Designing a minibinder for a bacterial polymerase nucleotidyl transferase domain-containing protein

The target is a polymerase nucleotidyl transferase domain-containing protein from bacteria.

Target sequence: MIMSSHLTTNITEREIYQRLQVNSEQLERFCQSNLIAELAVFGSILRDDFSSNSDVDVLITYLPSAPRGLLEKVQLKEQFENLFHRPVDLISKTSIENSYNWIKRSSILNSSEVLYRA

Starting binder: MSREFFRRRLAEARAEGEREYPGANLSQVGRLEAALPHESDRRELVAFLDRASLEERVDLMRRLVRVFVR

Structure prediction before any mutation:
């Protein structure tokens, strides 16, 4: 059943942090050191079907000063996976804005939970 | 840059890497075409392959497969 899979009001921020296996201070330091302006999570981590095998879906906005490119993306994904101890699907807002799939774009933006803002 | 050019360049880099580093496990490098759908990422990868040493190219290809090819 997936009727409520994108309803963010069903999970608390505390519960999200428990699933991520970090506290807010750890996440804040990570984002600051990686020049991230905003971090949100979406997908199964916000739903009842989240499990030990689930990926973490992360949506980020970079600070203007952040270096960007393929190598930086690889390194950041590696760092996120070390932090959360599970695979991470990392998506930037620029990537989402360039997506031709407006249904997916709308779904992600409407069902994400912001955990960090610079 | 065309997807055909990118695919060919990946195949060439994989073949060279496998020849000189036979234990590198580069068999999945071809899947990077689908795993890197943005042209800017593909262009950047090709630029790295053109400039980097063989050792650096092999290291990058392995990391990309690990991170992007699930």
């Amino acid at each position: 059943m997936i009727m409520s899979s994108h309803l963010t009001t069903n999970i608390t921020e505390r519960e999200i942090y428990q699933r991520l296996q970090v506290n807010s201070e750890q996440l804040e330091r990570f984002c600051q050191s990686n020049l991230i302006a905003e971090l949100a999570v979406f997908g199964s981590i916000l739903r009842d079907d989240f499990s030990s095998n689930s990926d973490v879906d992360v949506l980020i906005t970079y600070l203007p000063s952040a270096p960007r490119g393929l190598l930086e993306k690889v390194q950041l994904k590696e760092q996120f996976e070390n932090l959360f101890h599970r695979p991470v699907d990392l998506i930037s807002k620029t990537s989402i804005e360039n997506s031709y799939n407006w249904i997916k774009r709308s779904s992600i933006l409407n069902s994400s939970e912001v955990l960090y803002r610079a | 840059m065309s997807r055909e050019f990118f695919r060919r360049r990946l195949a060439e880099a994989r073949a060279e890497g496998e020849r000189e580093y036979p234990g590198a496990n580069l068999s999945q490098v071809g899947r990077l075409e689908a795993a890197l759908p943005h042209e800017s990422d593909r262009r950047e990868l090709v630029a790295f392959l053109d400039r980097a040493s063989l050792e650096e190219r092999v290291d990058l290809m392995r990391r990309l497969v690990r991170v992007f090819v699930r």

All structures and binding outcomes here are predicted by computation, not measured.

Step 1. Q: Binder Asp41 touches target Leu70 and forms a salt bridge with Lys73, while binder Arg63 touches target Val74 and pairs with Glu78. What happens to binding with p.Asp41Trp and p.Arg63Tyr? A: Predicted binding deteriorates sharply, and no reliable complex emerges. Aromatic rings cannot replace the salt bridges, a likely cause, though either mutation could be responsible. The starting binder remains the parent sequence.

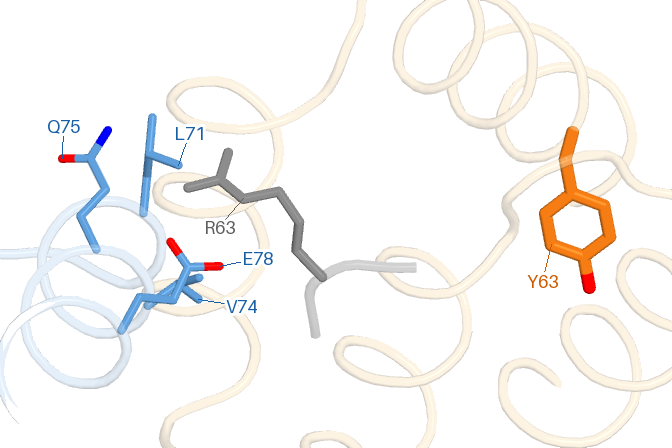
Binder mutation p.Arg63Tyr is shown near target Val74 and Glu78, with the old side chain gray, the new one orange and target residues blue. Each close-up shows one of several predicted models, with close polar atoms joined by dashes; some don't hold up in repeat predictions, and the text doesn't count them.

Step 2. Q: Binder Glu44 lies against target Gly69 and Leu70, hydrogen-bonds to the Leu70 backbone and sits near the like-charged Glu72. Binder Leu64 touches target Leu70 and Val74. Should a variant with p.Glu44Gln and p.Leu64Ile keep, gain or lose binding? A: It is expected to lose binding. Gln44 keeps the hydrogen bond but not the packing, and Ile64 misses target Val74. Other contacts shift, with binder Val67 reaching target Val74 but losing its backbone hydrogen bond to Lys77. Poorer fit may outweigh any relief of charge repulsion.

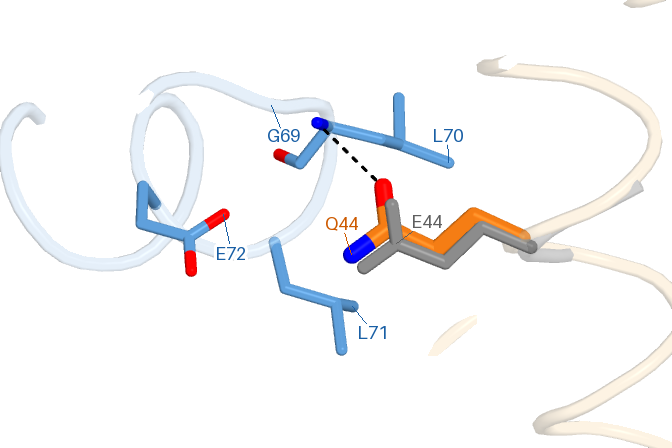
Binder mutation p.Glu44Gln is shown with target Gly69, Leu70, Leu71 and Glu72.

Step 3. Q: Binder His38, in a loop, grazes target Ser95, and binder Asp41 pairs with target Lys73. Will the target be bound less tightly after p.His38Asn and p.Asp41Leu? A: Yes, far less tightly, according to the prediction. The binder cannot be placed with confidence, and the missing Asp41 charge is the likelier cause.

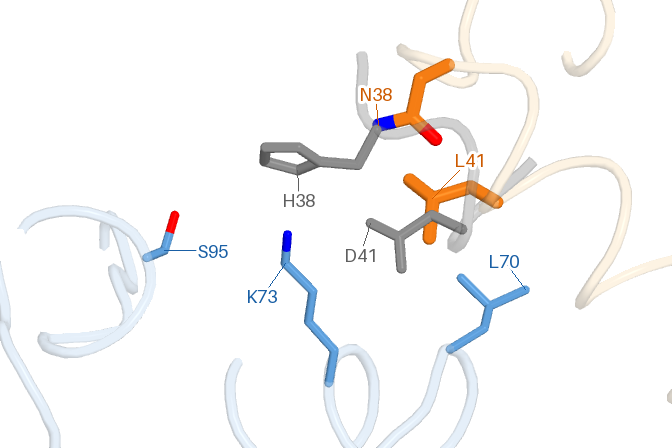
Binder mutations p.His38Asn and p.Asp41Leu are shown with target Leu70, Lys73 and Ser95.

Step 4. Q: Binder Asp41, on helix 3, meets target Leu70 and Lys73. Does p.Asp41Val alone weaken or strengthen the association? A: It greatly weakens the modelled association, leaving no dependable binding arrangement. Tryptophan, leucine and valine all lack a carboxylate to pair with target Lys73, and this isolated mutation suggests that the salt bridge matters.

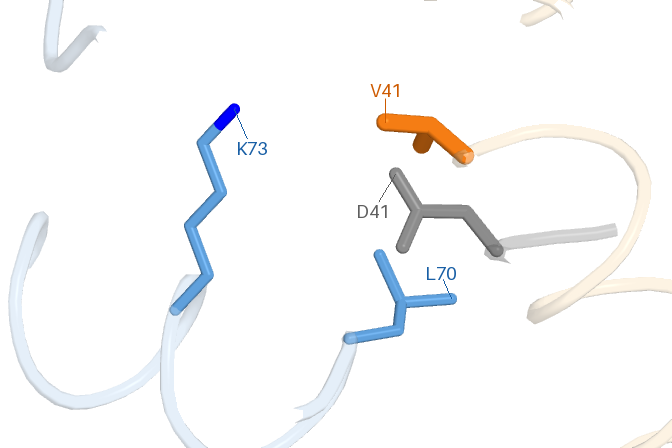
Binder mutation p.Asp41Val is shown with target Leu70 and Lys73.

Step 5. Q: On helix 4, binder Val67 touches target Lys77 and Glu78, with a backbone hydrogen bond to Lys77. Binder Phe68 covers target Leu70, Lys73, Val74 and Lys77. Statement: p.Val67Trp with p.Phe68Thr would impair recognition. True? A: True, predicted recognition is badly impaired. No convincing complex forms, perhaps because tryptophan crowds the target helix, threonine leaves a gap, or both.

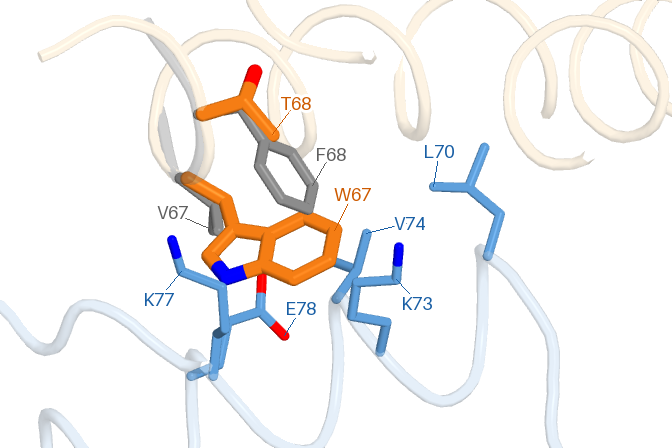
Binder mutations p.Val67Trp and p.Phe68Thr are shown with target Leu70, Lys73, Val74, Lys77 and Glu78.

Step 6. Q: Binder Leu36, in a loop, brushes target Leu70, whose backbone hydrogen-bonds to binder Glu44. Is binding lost with p.Leu36Tyr and p.Glu44Phe? A: Yes, computed binding declines steeply, and the binder's placement becomes uncertain. The phenylalanine side chain cannot make that hydrogen bond, a plausible cause, although the tyrosine may contribute.

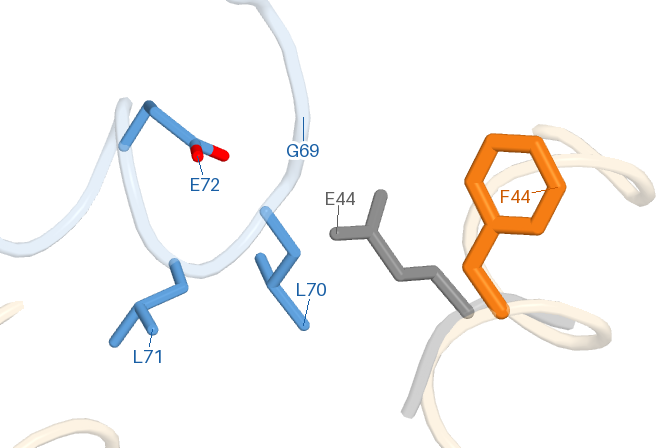
Binder mutation p.Glu44Phe is shown with target Gly69, Leu70, Leu71 and Glu72.

Step 7. Q: Binder Leu45, on helix 3, rests on target Leu70. The binder's terminal Arg70 pairs with target Glu81, touches Pro87 and lies near the like-charged Lys77. What happens to binding with p.Leu45Asn and p.Arg70Leu? A: It is predicted to deteriorate greatly, with no trustworthy complex. Giving up a hydrophobic contact or a salt bridge could each explain this.

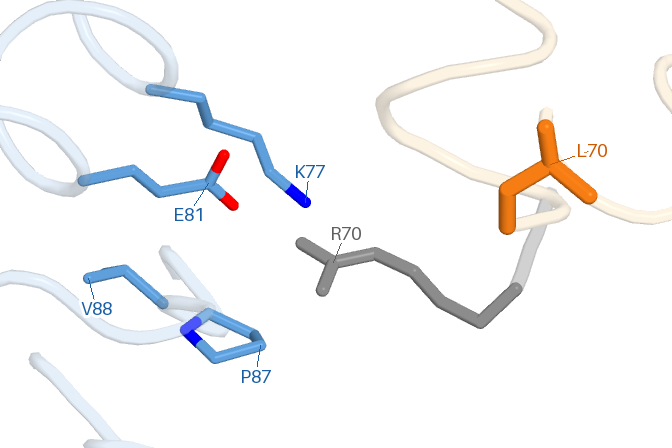
Binder mutation p.Arg70Leu is shown with target Lys77, Glu81 and Pro87.

Step 8. Q: Binder Leu45 touches target Leu70, and binder Arg63 engages target Val74 and Glu78. Is a variant with p.Leu45Tyr and p.Arg63Val expected to keep, gain or lose binding? A: It is expected to lose binding, and its contacts cannot be assigned reliably. Valine offers target Glu78 no opposite charge, and tyrosine may be too bulky for the leucine's space.

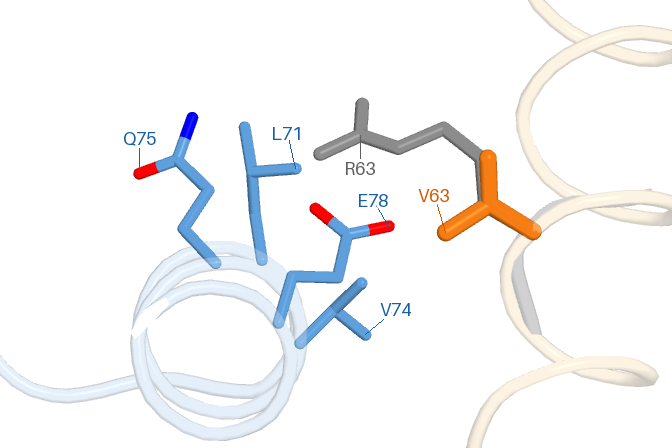
Binder mutation p.Arg63Val is shown with target Val74 and Glu78.

Step 9. Q: On helix 4, binder Leu60 leans on target Leu71, and binder Arg63 spans target Val74 and Glu78. Will the target be bound less tightly after p.Leu60Ile and p.Arg63Lys? A: Yes, predicted binding is much looser, without a well-defined complex. Hydrophobicity and charge are both conserved, so shape or reach probably matters at one or both positions.

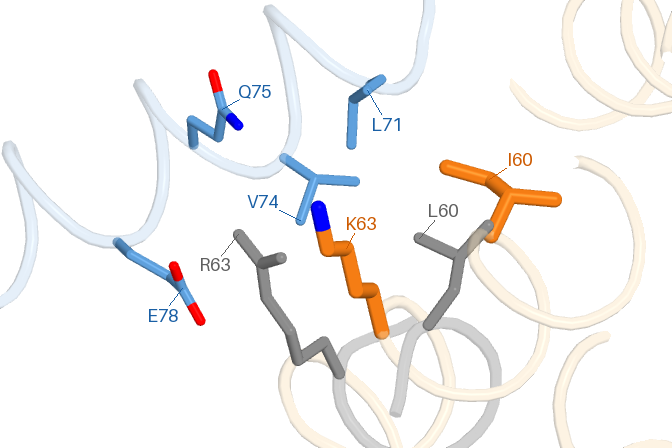
Binder mutations p.Leu60Ile and p.Arg63Lys are shown with target Leu71, Val74 and Glu78.

Step 10. Q: Binder Arg66 forms a salt bridge with target Glu78, and binder Val67 touches target Lys77 and Glu78. Do p.Arg66His and p.Val67Glu together weaken or strengthen the association? A: They severely weaken the predicted association, and no credible arrangement is found. Removing a positive charge while adding a negative one may turn attraction to target Glu78 into repulsion.

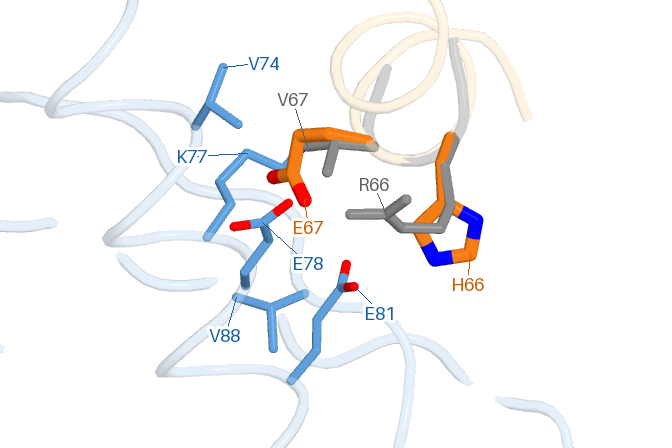
Binder mutations p.Arg66His and p.Val67Glu are shown with target Lys77, Glu78 and Glu81.

Step 11. Q: Binder His38 only skims target Ser95, while binder Phe68 contacts target Leu70, Lys73, Val74 and Lys77. Statement: p.His38Ile with p.Phe68Tyr would impair recognition. True? A: Not true; predicted recognition improves, and both mutations enter the parent sequence. Ile38 makes no lasting target contact, and Tyr68 touches only target Lys77. Binder Glu44 gains a hydrogen bond to the target's Leu71 backbone, while binder Val67 loses its backbone bond to target Lys77. The new bond may help, but the contacts do not clearly explain the gain, and neither mutation can be credited alone.

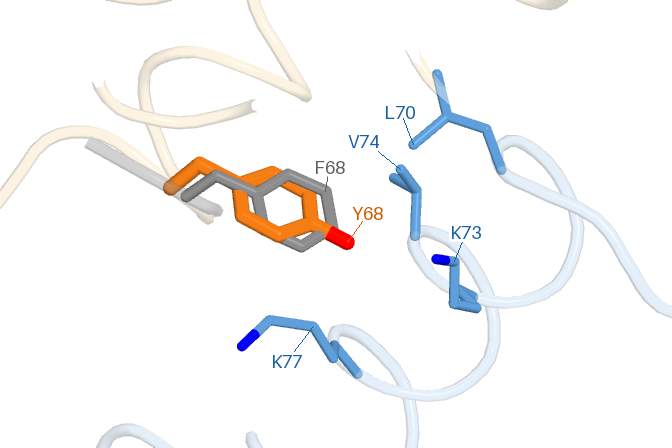
Binder mutation p.Phe68Tyr is shown with target Leu70, Lys73, Val74 and Lys77.

Step 12. Q: Binder Glu44 now hydrogen-bonds to the backbone of target Leu70 and Leu71, and still touches Gly69 and Leu70. Is binding lost with p.Glu44Asp? A: Yes, modelled binding declines. Asp44 keeps its contacts with target Leu70 but loses Gly69 and Leu71. The charge is unchanged, so the shorter reach is the likely problem.

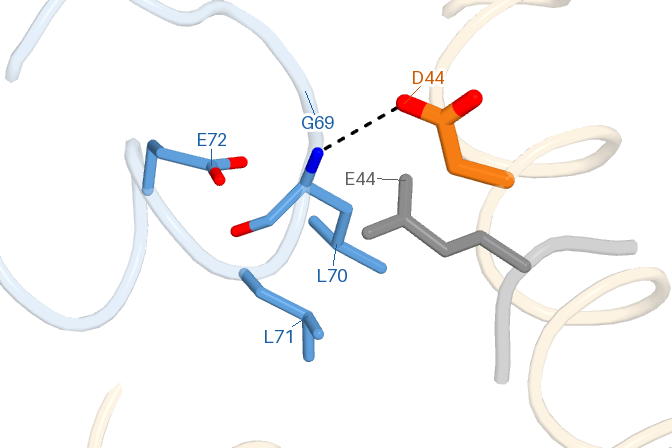
Binder mutation p.Glu44Asp is shown with target Gly69, Leu70, Leu71 and Glu72.

Step 13. Q: Binder Glu44 holds that same stretch of backbone, close to the negatively charged target Glu72. What happens to binding with p.Glu44Arg? A: Predicted binding deteriorates drastically, and the binder finds no clear position. Arginine could attract target Glu72, but it donates hydrogen bonds where the target's backbone amides probably need an acceptor.

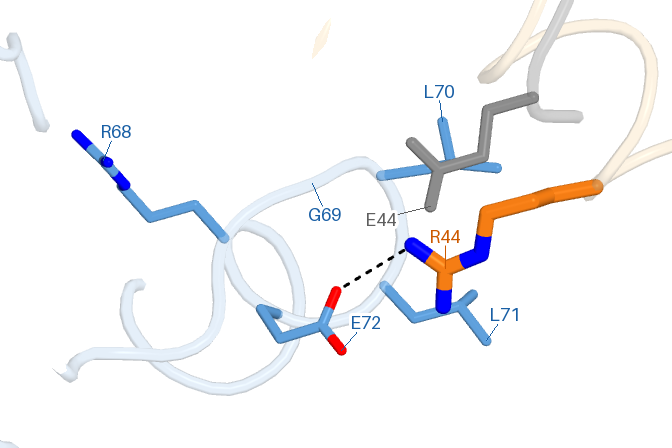
Binder mutation p.Glu44Arg is shown with target Arg68, Leu70, Leu71 and Glu72.

Step 14. Q: In the parent sequence, binder Val67 touches only target Lys77. Should the p.Val67Leu variant keep, gain or lose binding? A: It is expected to gain a great deal, and it becomes the parent sequence. Leu67 contacts target Val74, Lys77 and Glu78, although binder Leu64 leaves target Leu70. The longer side chain probably fills the space between the target's valine and the carbon stems of those charged residues.

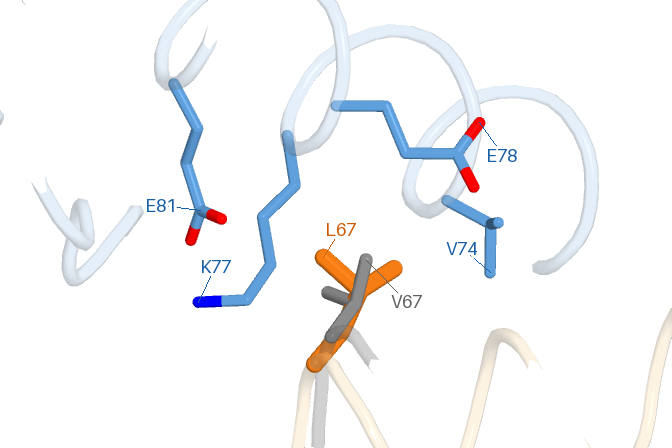
Binder mutation p.Val67Leu is shown with target Val74, Lys77 and Glu78.

Step 15. Q: Binder Phe48, on helix 3, sits against target Leu71, and binder Leu67 against target Val74, Lys77 and Glu78. Will the target be bound less tightly after p.Phe48Leu and p.Leu67Trp? A: Yes, far less tightly in the prediction, which yields no reliable complex. Tryptophan may be too large here, consistent with step 5, but both variants also remove a contacting phenylalanine.

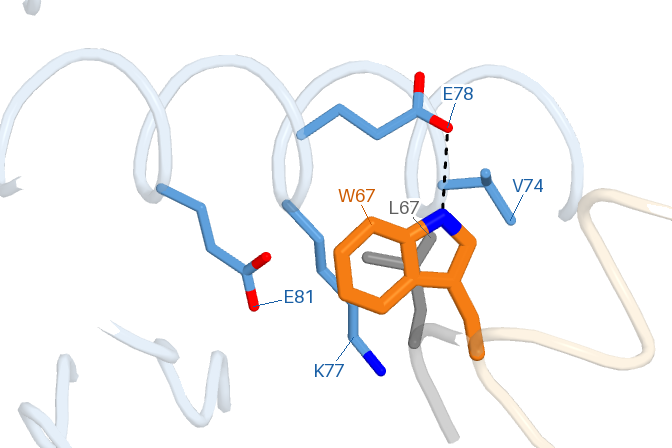
Binder mutation p.Leu67Trp is shown with target Val74, Lys77 and Glu78.

Step 16. Q: Binder Glu18, on helix 1, has no stable target contact, whereas binder Leu67 meets target Val74, Lys77 and Glu78. Do p.Glu18Ala and p.Leu67Ala weaken or strengthen the association? A: They greatly weaken the computed association. Ala67 touches only target Lys77, which binder Tyr68 now misses, while binder Leu36 and Leu64 gain contact with target Leu70. Lost packing at position 67 is the likeliest reason, though an effect of p.Glu18Ala cannot be excluded.

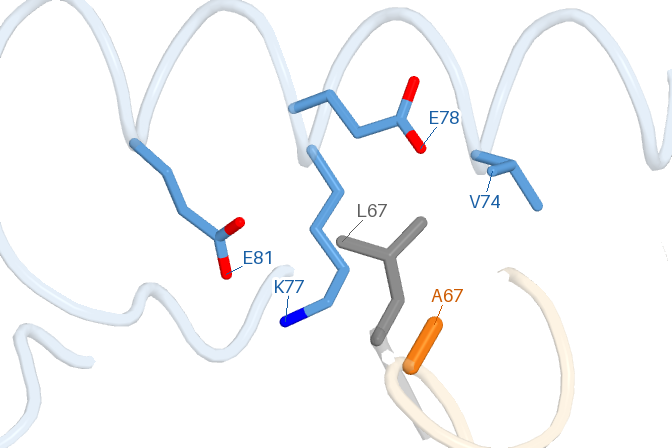
Binder mutation p.Leu67Ala is shown with target Val74, Lys77 and Glu78.

The best design carries p.His38Ile, p.Val67Leu and p.Phe68Tyr. It is predicted to bind far better than the starting binder, through a confidently modelled interface.

Final binder: MSREFFRRRLAEARAEGEREYPGANLSQVGRLEAALPIESDRRELVAFLDRASLEERVDLMRRLVRLYVR

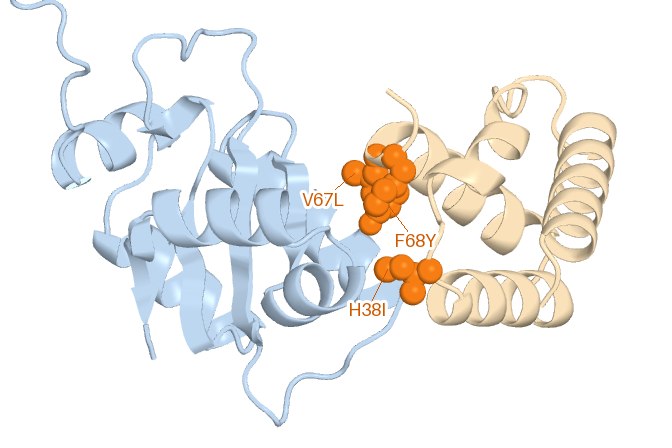
The whole final complex shows the target in pale blue and the binder in pale orange, with side chains that differ from the start as orange spheres.

The predictions favor a binder that covers target Leu70, Leu71 and Val74 with hydrophobic side chains and matches the surrounding charges. On binder helix 3, they favor Asp41 for target Lys73, and Glu44 as a hydrogen-bond acceptor long enough to reach the backbone of target Leu70 and Leu71. On helix 4, they favor a medium-sized hydrophobic residue, Leu67, against target Val74, Lys77 and Glu78. Single mutations support each of these preferences.

Paired mutations give less certain support for keeping binder Leu45 on target Leu70, binder Phe48 and Leu60 on target Leu71, binder Arg63 and Arg66 opposite target Glu78, and binder Arg70 opposite target Glu81. Binder Tyr68, against target Lys77, is favored in combination with binder Ile38.

The predictions discourage removing the binder's salt bridges, shortening Glu44 or reversing its charge, and, more tentatively, making position 67 tiny, bulky or acidic. Even conservative substitutions can lower predicted binding, so each side chain appears to need a suitable length and shape as well as suitable chemistry.